# A nanobody against a cyanobacterial YbjN domain protein

The starting design is a nanobody that sits across two helical stretches and an adjoining loop of a YbjN domain-containing protein from Cyanophyceae. All structures and outcomes here are computed, not measured, so real binding may differ.

Target sequence: MTLDPIAPTLAPDSEASLELGLNPIEIIEAVISGLDQSGNPLVNHSDDSSIWKFTYGSATVFVQLTGIGADSTITTWSPVLNLPVANPPGLYEKLLELNWLTTLEARFAIFEHQVMILTSRTLAEIGPGEIARGITIVANLADDYDDALQAEFPAA

Starting nanobody: QVQLVESGGGLVQAGGSLRLSCAASGFTAKILALNWFRRAPGKEREFVAAILWGIGRTFYTDSVQGRFTISRDHAKNTVSLQMNSLRPEDTAVYYCAALTLGGYDLEVYWGQGTRVTVSA

Backbone model:
Amino acid sequence: MTLDPIAPTLAPDSEASLELGLNPIEIIEAVISGLDQSGNPLVNHSDDSSIWKFTYGSATVFVQLTGIGADSTITTWSPVLNLPVANPPGLYEKLLELNWLTTLEARFAIFEHQVMILTSRTLAEIGPGEIARGITIVANLADDYDDALQAEFPAA
Amino acid sequence: QVQLVESGGGLVQAGGSLRLSCAASGFTAKILALNWFRRAPGKEREFVAAILWGIGRTFYTDSVQGRFTISRDHAKNTVSLQMNSLRPEDTAVYYCAALTLGGYDLEVYWGQGTRVTVSA
Repeated sequence: MTLDPIAPTLAPDSEASLELGLNPIEIIEAVISGLDQSGNPLVNHSDDSSIWKFTYGSATVFVQLTGIGADSTITTWSPVLNLPVANPPGLYEKLLELNWLTTLEARFAIFEHQVMILTSRTLAEIGPGEIARGITIVANLADDYDDALQAEFPAA
Repeated sequence: QVQLVESGGGLVQAGGSLRLSCAASGFTAKILALNWFRRAPGKEREFVAAILWGIGRTFYTDSVQGRFTISRDHAKNTVSLQMNSLRPEDTAVYYCAALTLGGYDLEVYWGQGTRVTVSA
């Protein structure tokens, strides 16, 4: 009897937690380097926060990590539409509908005269998968919806 | 189907060198990083080295810093671990691991491992 070569076995993520040997900043950087299309993602570190900026399709995406340790907050956001628009009530209704139907754990919101798509989570009890998913969802939704919302809701 | 195939393990005297290789194939998801882990007899699996696939940034555990070098070959979809100045405590099964992003999901795939034995 000959023994066949053992093909590499997929280790499905359903059996174990993701243990990668990388800290949250390194996971953020791995994800950003994989998504970025600018070739030059930017980072600024300060005493109690780090902020990254990258390009994904038509979207500019920001990731901010604030705080220290398990109580740190990761926030990912991307501006998708400048205000004011010609039909504000129609826009607001559309954004609320999209928040129910399409955004998963992210959400559209308004801040400083812009519509944003964002997610925010504390690092307590989330792992690398949730970090990656939050960044990826915001990037994809921003790219998917920025042109469509701008076309449907032209500037005032 | 996704495959990670390690090679290059074997028996080597202390002070010697060995080069491990890991070939990645069948990935439709984006590879974010390739990593080496090891499991010594009677111990838990531990991180050894990683390389971020896109930008080439590398990370090492303290005990191998300066002795081991991780590198990538984009054309062949391979990662290598050059292990110099080997010590008996480097004896372990070495595993290649791929960190991938498919759609929204981060996943880890493991190879079968290759055994490295460092004799005194």

Numbering is sequential along each chain, with no antibody scheme. The binder's CDR1 and CDR2 cover the target helix running from Glu26 to Leu35, while CDR3 lays Tyr104 and Leu106 along the target's Pro128 to Asn140. In the target loop, Leu20 meets the binder's Phe37, Leu99 and Val108. Each candidate is made from the best design so far, the parent sequence, and judged against it.

## 1. I55Y and L106R

In the modelled complex, the I55Y and L106R candidate binds less favorably than the parent sequence. Binder Ile55 rests on target Ser33 in the parent, and Leu106 lies against the target's Leu18, Pro128, Gly129 and Ala132. The candidate cannot be placed reliably. A charge probably suits that nonpolar patch poorly, though either replacement could be responsible.

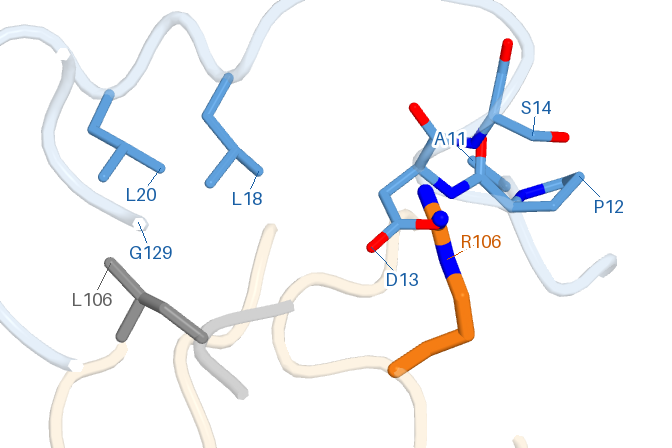
L106R laid onto the earlier pose, with the old side chain gray, the new one orange, and target residues including Leu18, Leu20 and Gly129 blue. Here and below, any dashes link polar atoms that lie close in one sampled model; the description keeps to bonds found in a majority of the models.

## 2. L99Y

Modelling suggests that the binder loses affinity with L99Y. The CDR3 leucine makes a hydrophobic contact with target Leu20, and no trustworthy arrangement emerges for the tyrosine. The larger ring may be hard to accommodate in this particular sequence.

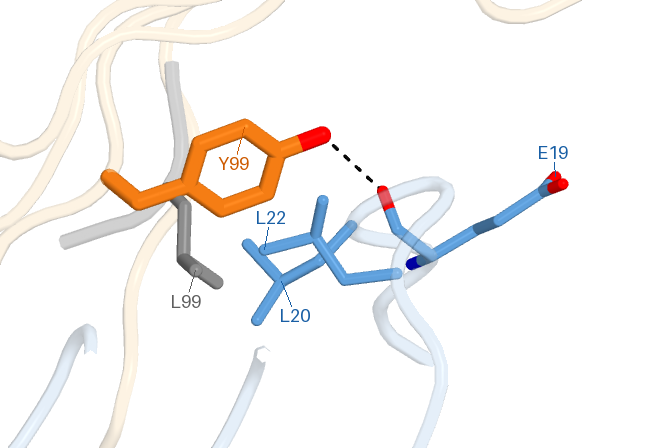
L99Y beside target Glu19, Leu20 and Leu22.

## 3. G103K

With G103K, binding is expected to decrease. Gly103 in CDR3 only grazes target Thr136, and the lysine's position is uncertain, so contacts explain little. The loop may need the small size or backbone freedom of glycine.

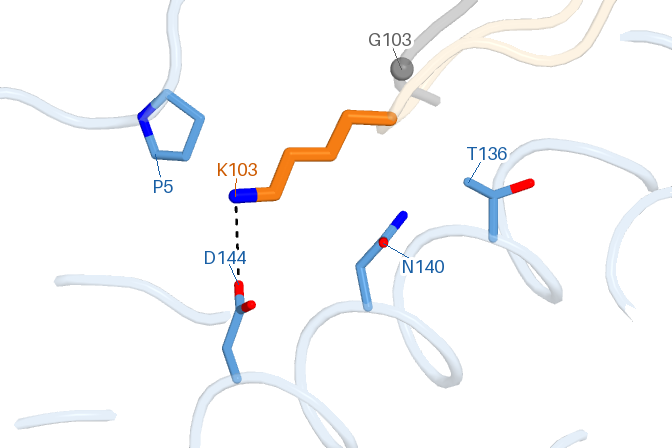
G103K with target Thr136, Asn140 and Asp144.

## 4. K30Q and L101S

Together, K30Q and L101S reduce predicted binding. In the parent, CDR1 Lys30 leans on target Gly34 and hydrogen-bonds to its backbone, while CDR3 Leu101 touches target Leu35. Both contacts are at stake, and without a dependable model of the candidate the loss cannot be apportioned.

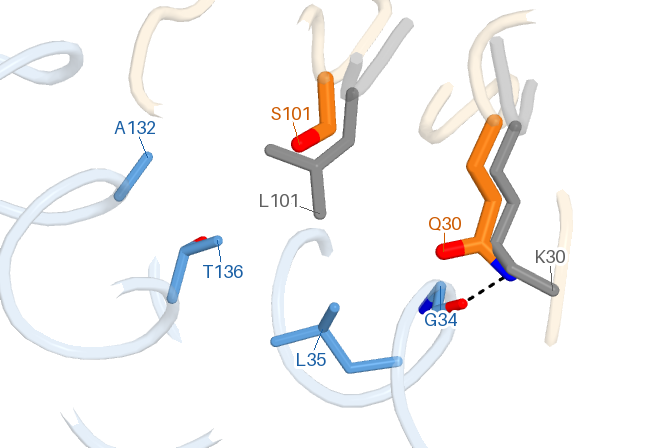
K30Q and L101S with target Gly34, Leu35, Ala132 and Thr136.

## 5. Y104R

The computed effect of Y104R is a reduction in binding. This CDR3 tyrosine spreads over the target's Arg133, Thr136, Ile137 and Asn140. Where the arginine would settle is unresolved, but bringing a second positive charge near target Arg133 is plausibly unfavorable.

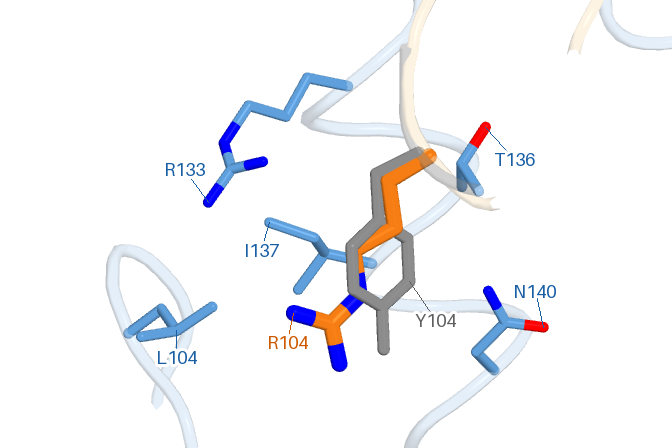
Y104R among target Leu104, Arg133, Thr136, Ile137 and Asn140.

## 6. L101S

Modelled with the target, L101S alone binds less favorably than the parent sequence. No convincing complex results, and a small polar serine is presumably a poor substitute for leucine against target Leu35. This replacement is therefore harmful without K30Q, whose own effect remains unknown.

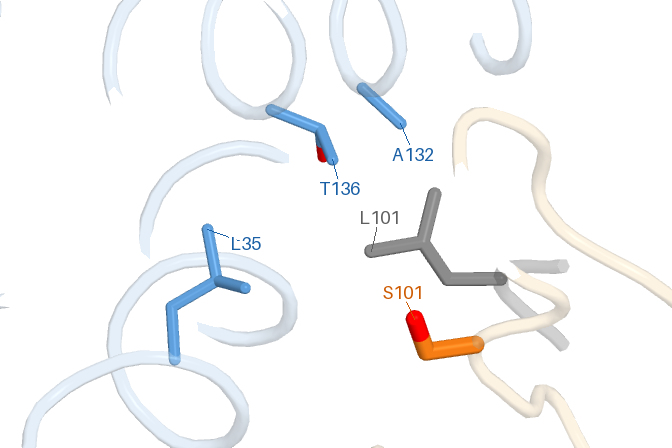
L101S near target Leu35, Ala132 and Thr136.

## 7. Y104T and V108M

With Y104T and V108M, modelling suggests that the binder roughly retains its affinity. Thr104 keeps the tyrosine's contacts with target Arg133 and Thr136, gives up those with Ile137 and Asn140, and adds a hydrogen bond to Arg133. Binder Met108 touches target Leu20 as the valine does, and the nanobody shifts on the target. The new bond may offset the lost packing, although methionine could contribute too. The parent sequence stays unchanged.

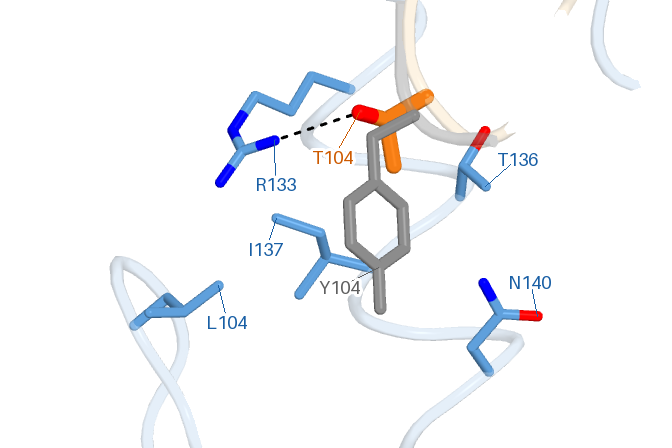
Y104T with target Arg133, Thr136, Ile137 and Asn140.

## 8. R57Y

Once R57Y is introduced, binding is expected to fall. Arg57 in CDR2 forms a salt bridge with target Glu29, which a neutral tyrosine cannot reproduce. The candidate's geometry is uncertain, but losing that charge pair is the likely cause.

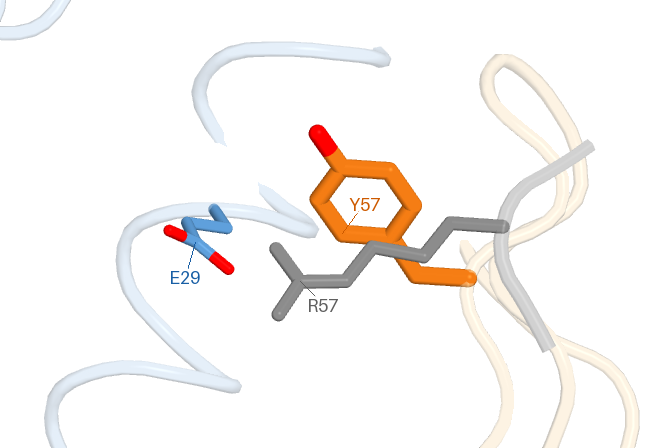
R57Y opposite target Glu29.

## 9. L32V

In this binder, L32V lowers predicted binding. CDR1 Leu32 sits against target Ala30 and Val31, and the valine version finds no well-defined placement. Valine is hydrophobic too, but it is shorter and branches closer to the backbone, so it may not reach the helix.

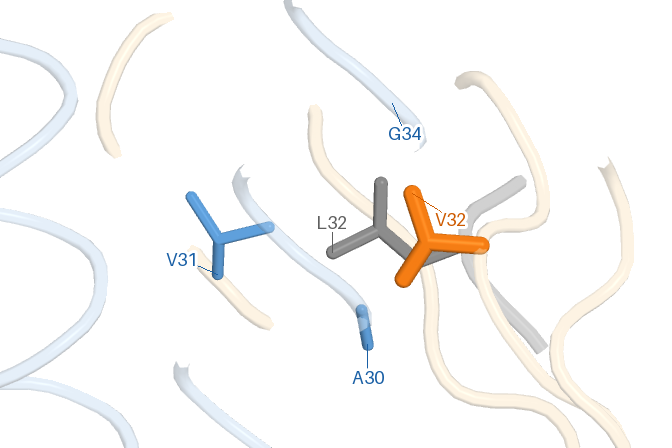
L32V beside target Ala30, Val31 and Gly34.

## 10. G54N

The predicted effect of G54N is a large improvement in binding. Gly54 in CDR2 has no persistent contact with the target, whereas asparagine hydrogen-bonds to the backbone of target Ser33. Carbonyls near the end of a helix often lack partners within it, so a donor here plausibly helps anchor CDR2. G54N is carried forward into the parent sequence.

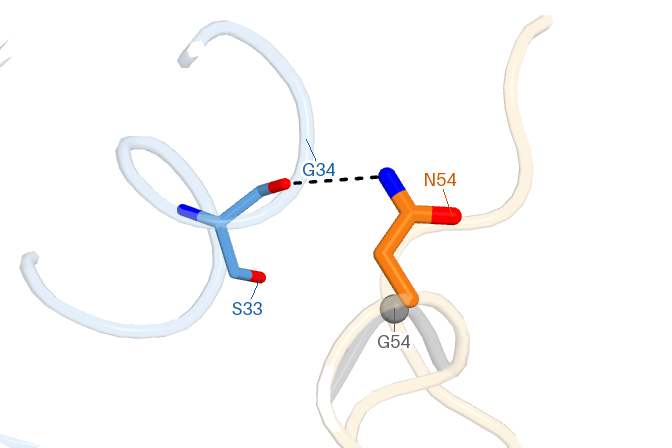
G54N next to target Ser33 and Gly34.

## 11. L32Y and N54H

In the computed complex, the L32Y and N54H candidate binds far less favorably than the parent sequence. The replacements alter both the residue lying on target Ala30 and Val31 and the one bonded to target Ser33, and no reliable structure results. Tyrosine may crowd the helix and histidine may miss the hydrogen bond, but their effects cannot be separated.

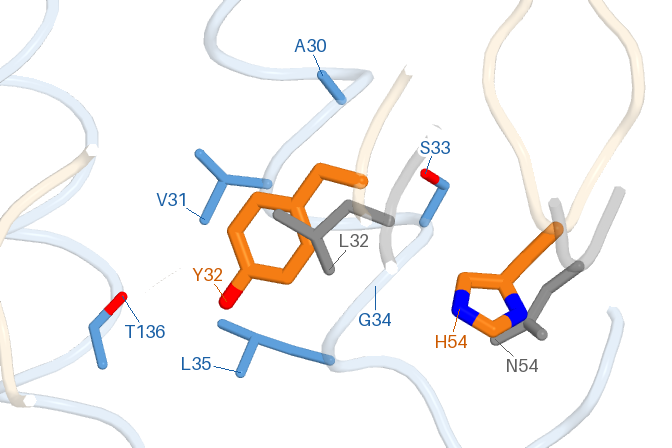
L32Y and N54H along target Ala30, Val31, Ser33 and Gly34.

## 12. L99Y and V108A

Modelling suggests that the binder gains affinity with L99Y and V108A. Tyr99 keeps the leucine's contact with target Leu20, and also lies against target Glu19 and hydrogen-bonds to its backbone. Ala108 gives up the valine's contact with target Leu20 and only brushes Leu18. Nearby, binder Asn35 gains a hydrogen bond to the backbone of target Leu20.

L99Y alone is unfavorable in candidate 2, so context matters. Alanine may make room for the ring, although Asn54 is also present now and could be what permits it. Both replacements join the parent sequence.

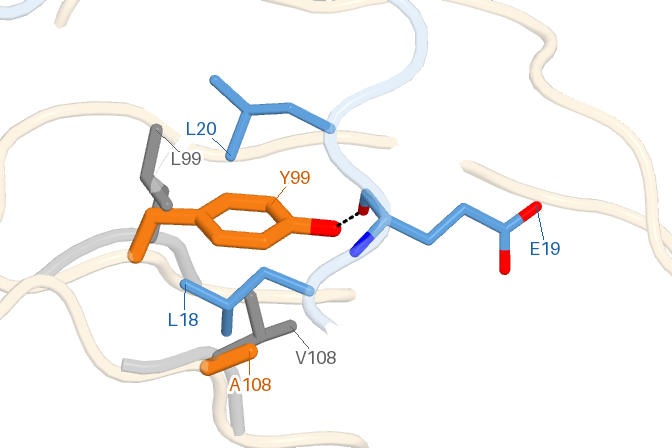
V108A and L99Y with target Leu18, Glu19 and Leu20, the old binder laid onto the new pose.

## 13. N54Y

With N54Y, binding is expected to drop sharply. The tyrosine rests on target Gly34 but lacks the asparagine's bond to the Ser33 backbone. Elsewhere, binder Phe37 loses target Leu20 while binder Tyr99 picks up target Leu18. Aromatic packing at position 54 seems a poor exchange for the hydrogen bond.

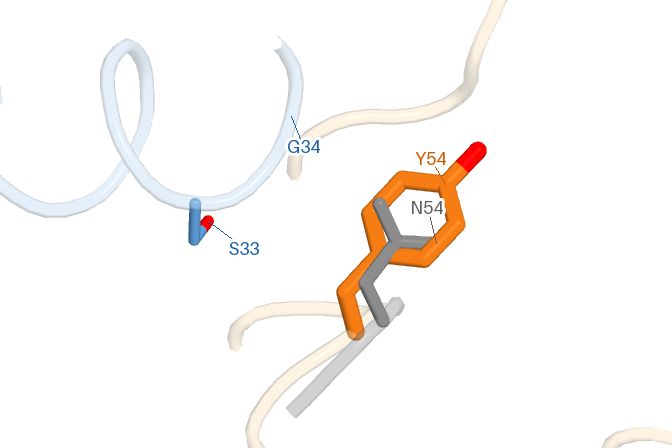
N54Y beside target Ser33 and Gly34.

## 14. N54R and G102N

In this binder, N54R with G102N boosts predicted binding. Arg54 preserves the hydrogen bond to the backbone of target Ser33 and reaches that of Asp36 as well, as its length and multiple donors would allow. Position 102 in CDR3 makes no lasting target contact as either glycine or asparagine. The contacts point toward arginine, but no candidate isolates it. Both replacements are carried forward.

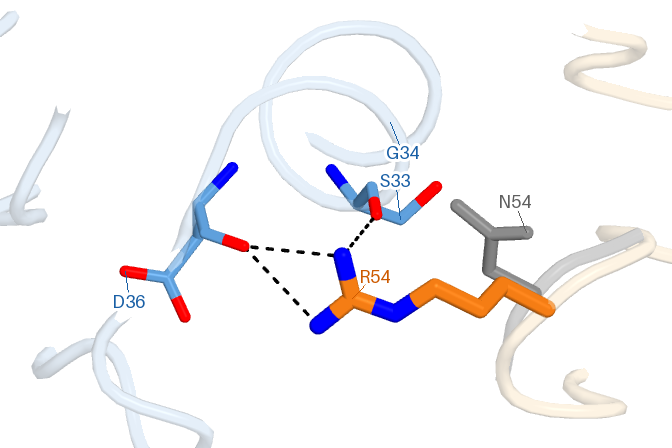
N54R with target Ser33, Gly34 and Asp36.

## 15. Y99L and A108V

The computed effect of Y99L and A108V, which restore the starting residues, is a reduction in binding. Leu99 still touches target Leu20 but lacks the tyrosine's contacts with Leu18 and Glu19, including the backbone hydrogen bond. Binder Asn35 also loses its bond to target Leu20. Val108 regains Leu20 and forms a main-chain hydrogen bond with target Asp13, apparently too little to compensate. The parent sequence keeps Tyr99 and Ala108.

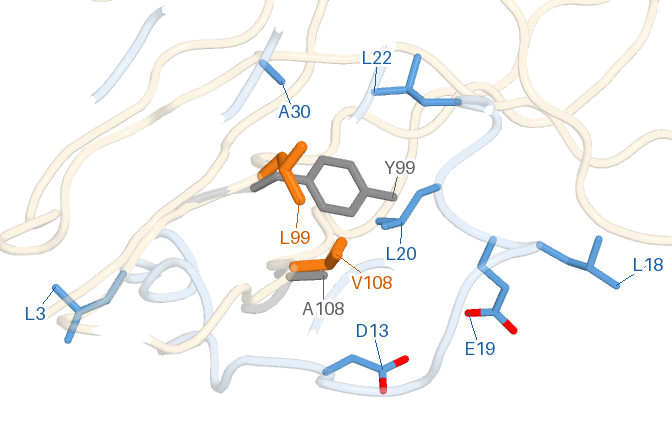
Y99L and A108V with target residues including Asp13, Leu18, Glu19 and Leu20.

## What this target wants from a binder

The best design is candidate 14, carrying G54R, L99Y, G102N and V108A. It is predicted to bind far better than the start, and its interface is modelled with confidence.

Final nanobody: QVQLVESGGGLVQAGGSLRLSCAASGFTAKILALNWFRRAPGKEREFVAAILWRIGRTFYTDSVQGRFTISRDHAKNTVSLQMNSLRPEDTAVYYCAAYTLNGYDLEAYWGQGTRVTVSA

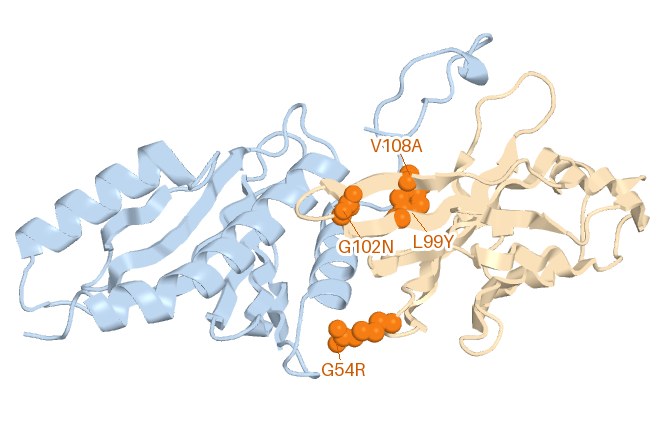
The whole final complex, with the target pale blue, the binder pale orange and side chains that differ from the start as orange spheres.

The predictions favor hydrogen bonds to the target's backbone in two places. Near target Ser33 and Asp36, binder position 54 does best with a donor that reaches the main chain: asparagine, or arginine as tested alongside Asn102. At the target loop from Leu18 to Leu20, they favor binder Tyr99 paired with a small Ala108, with Asn35 adding a further bond.

Around these, the models favor keeping the binder's leucines at 32 and 101 against the nonpolar helix surface, and Arg57 opposite target Glu29. Binder Leu106 and Lys30 also look worth keeping, though neither is tested alone. Binder position 104 accepts tyrosine, or threonine in the company of Met108. The final model adds salt bridges from binder Arg45 to target Glu19 and from binder Asp105 to target Arg133, whose importance is untested.

The predictions argue against shortening the binder's leucines at 32 and 101, and against tyrosine at 54 or 57, lysine at 103 and arginine at 104. They also caution against judging a replacement in only one background, since Tyr99 is unfavorable in the starting sequence yet belongs to the best design.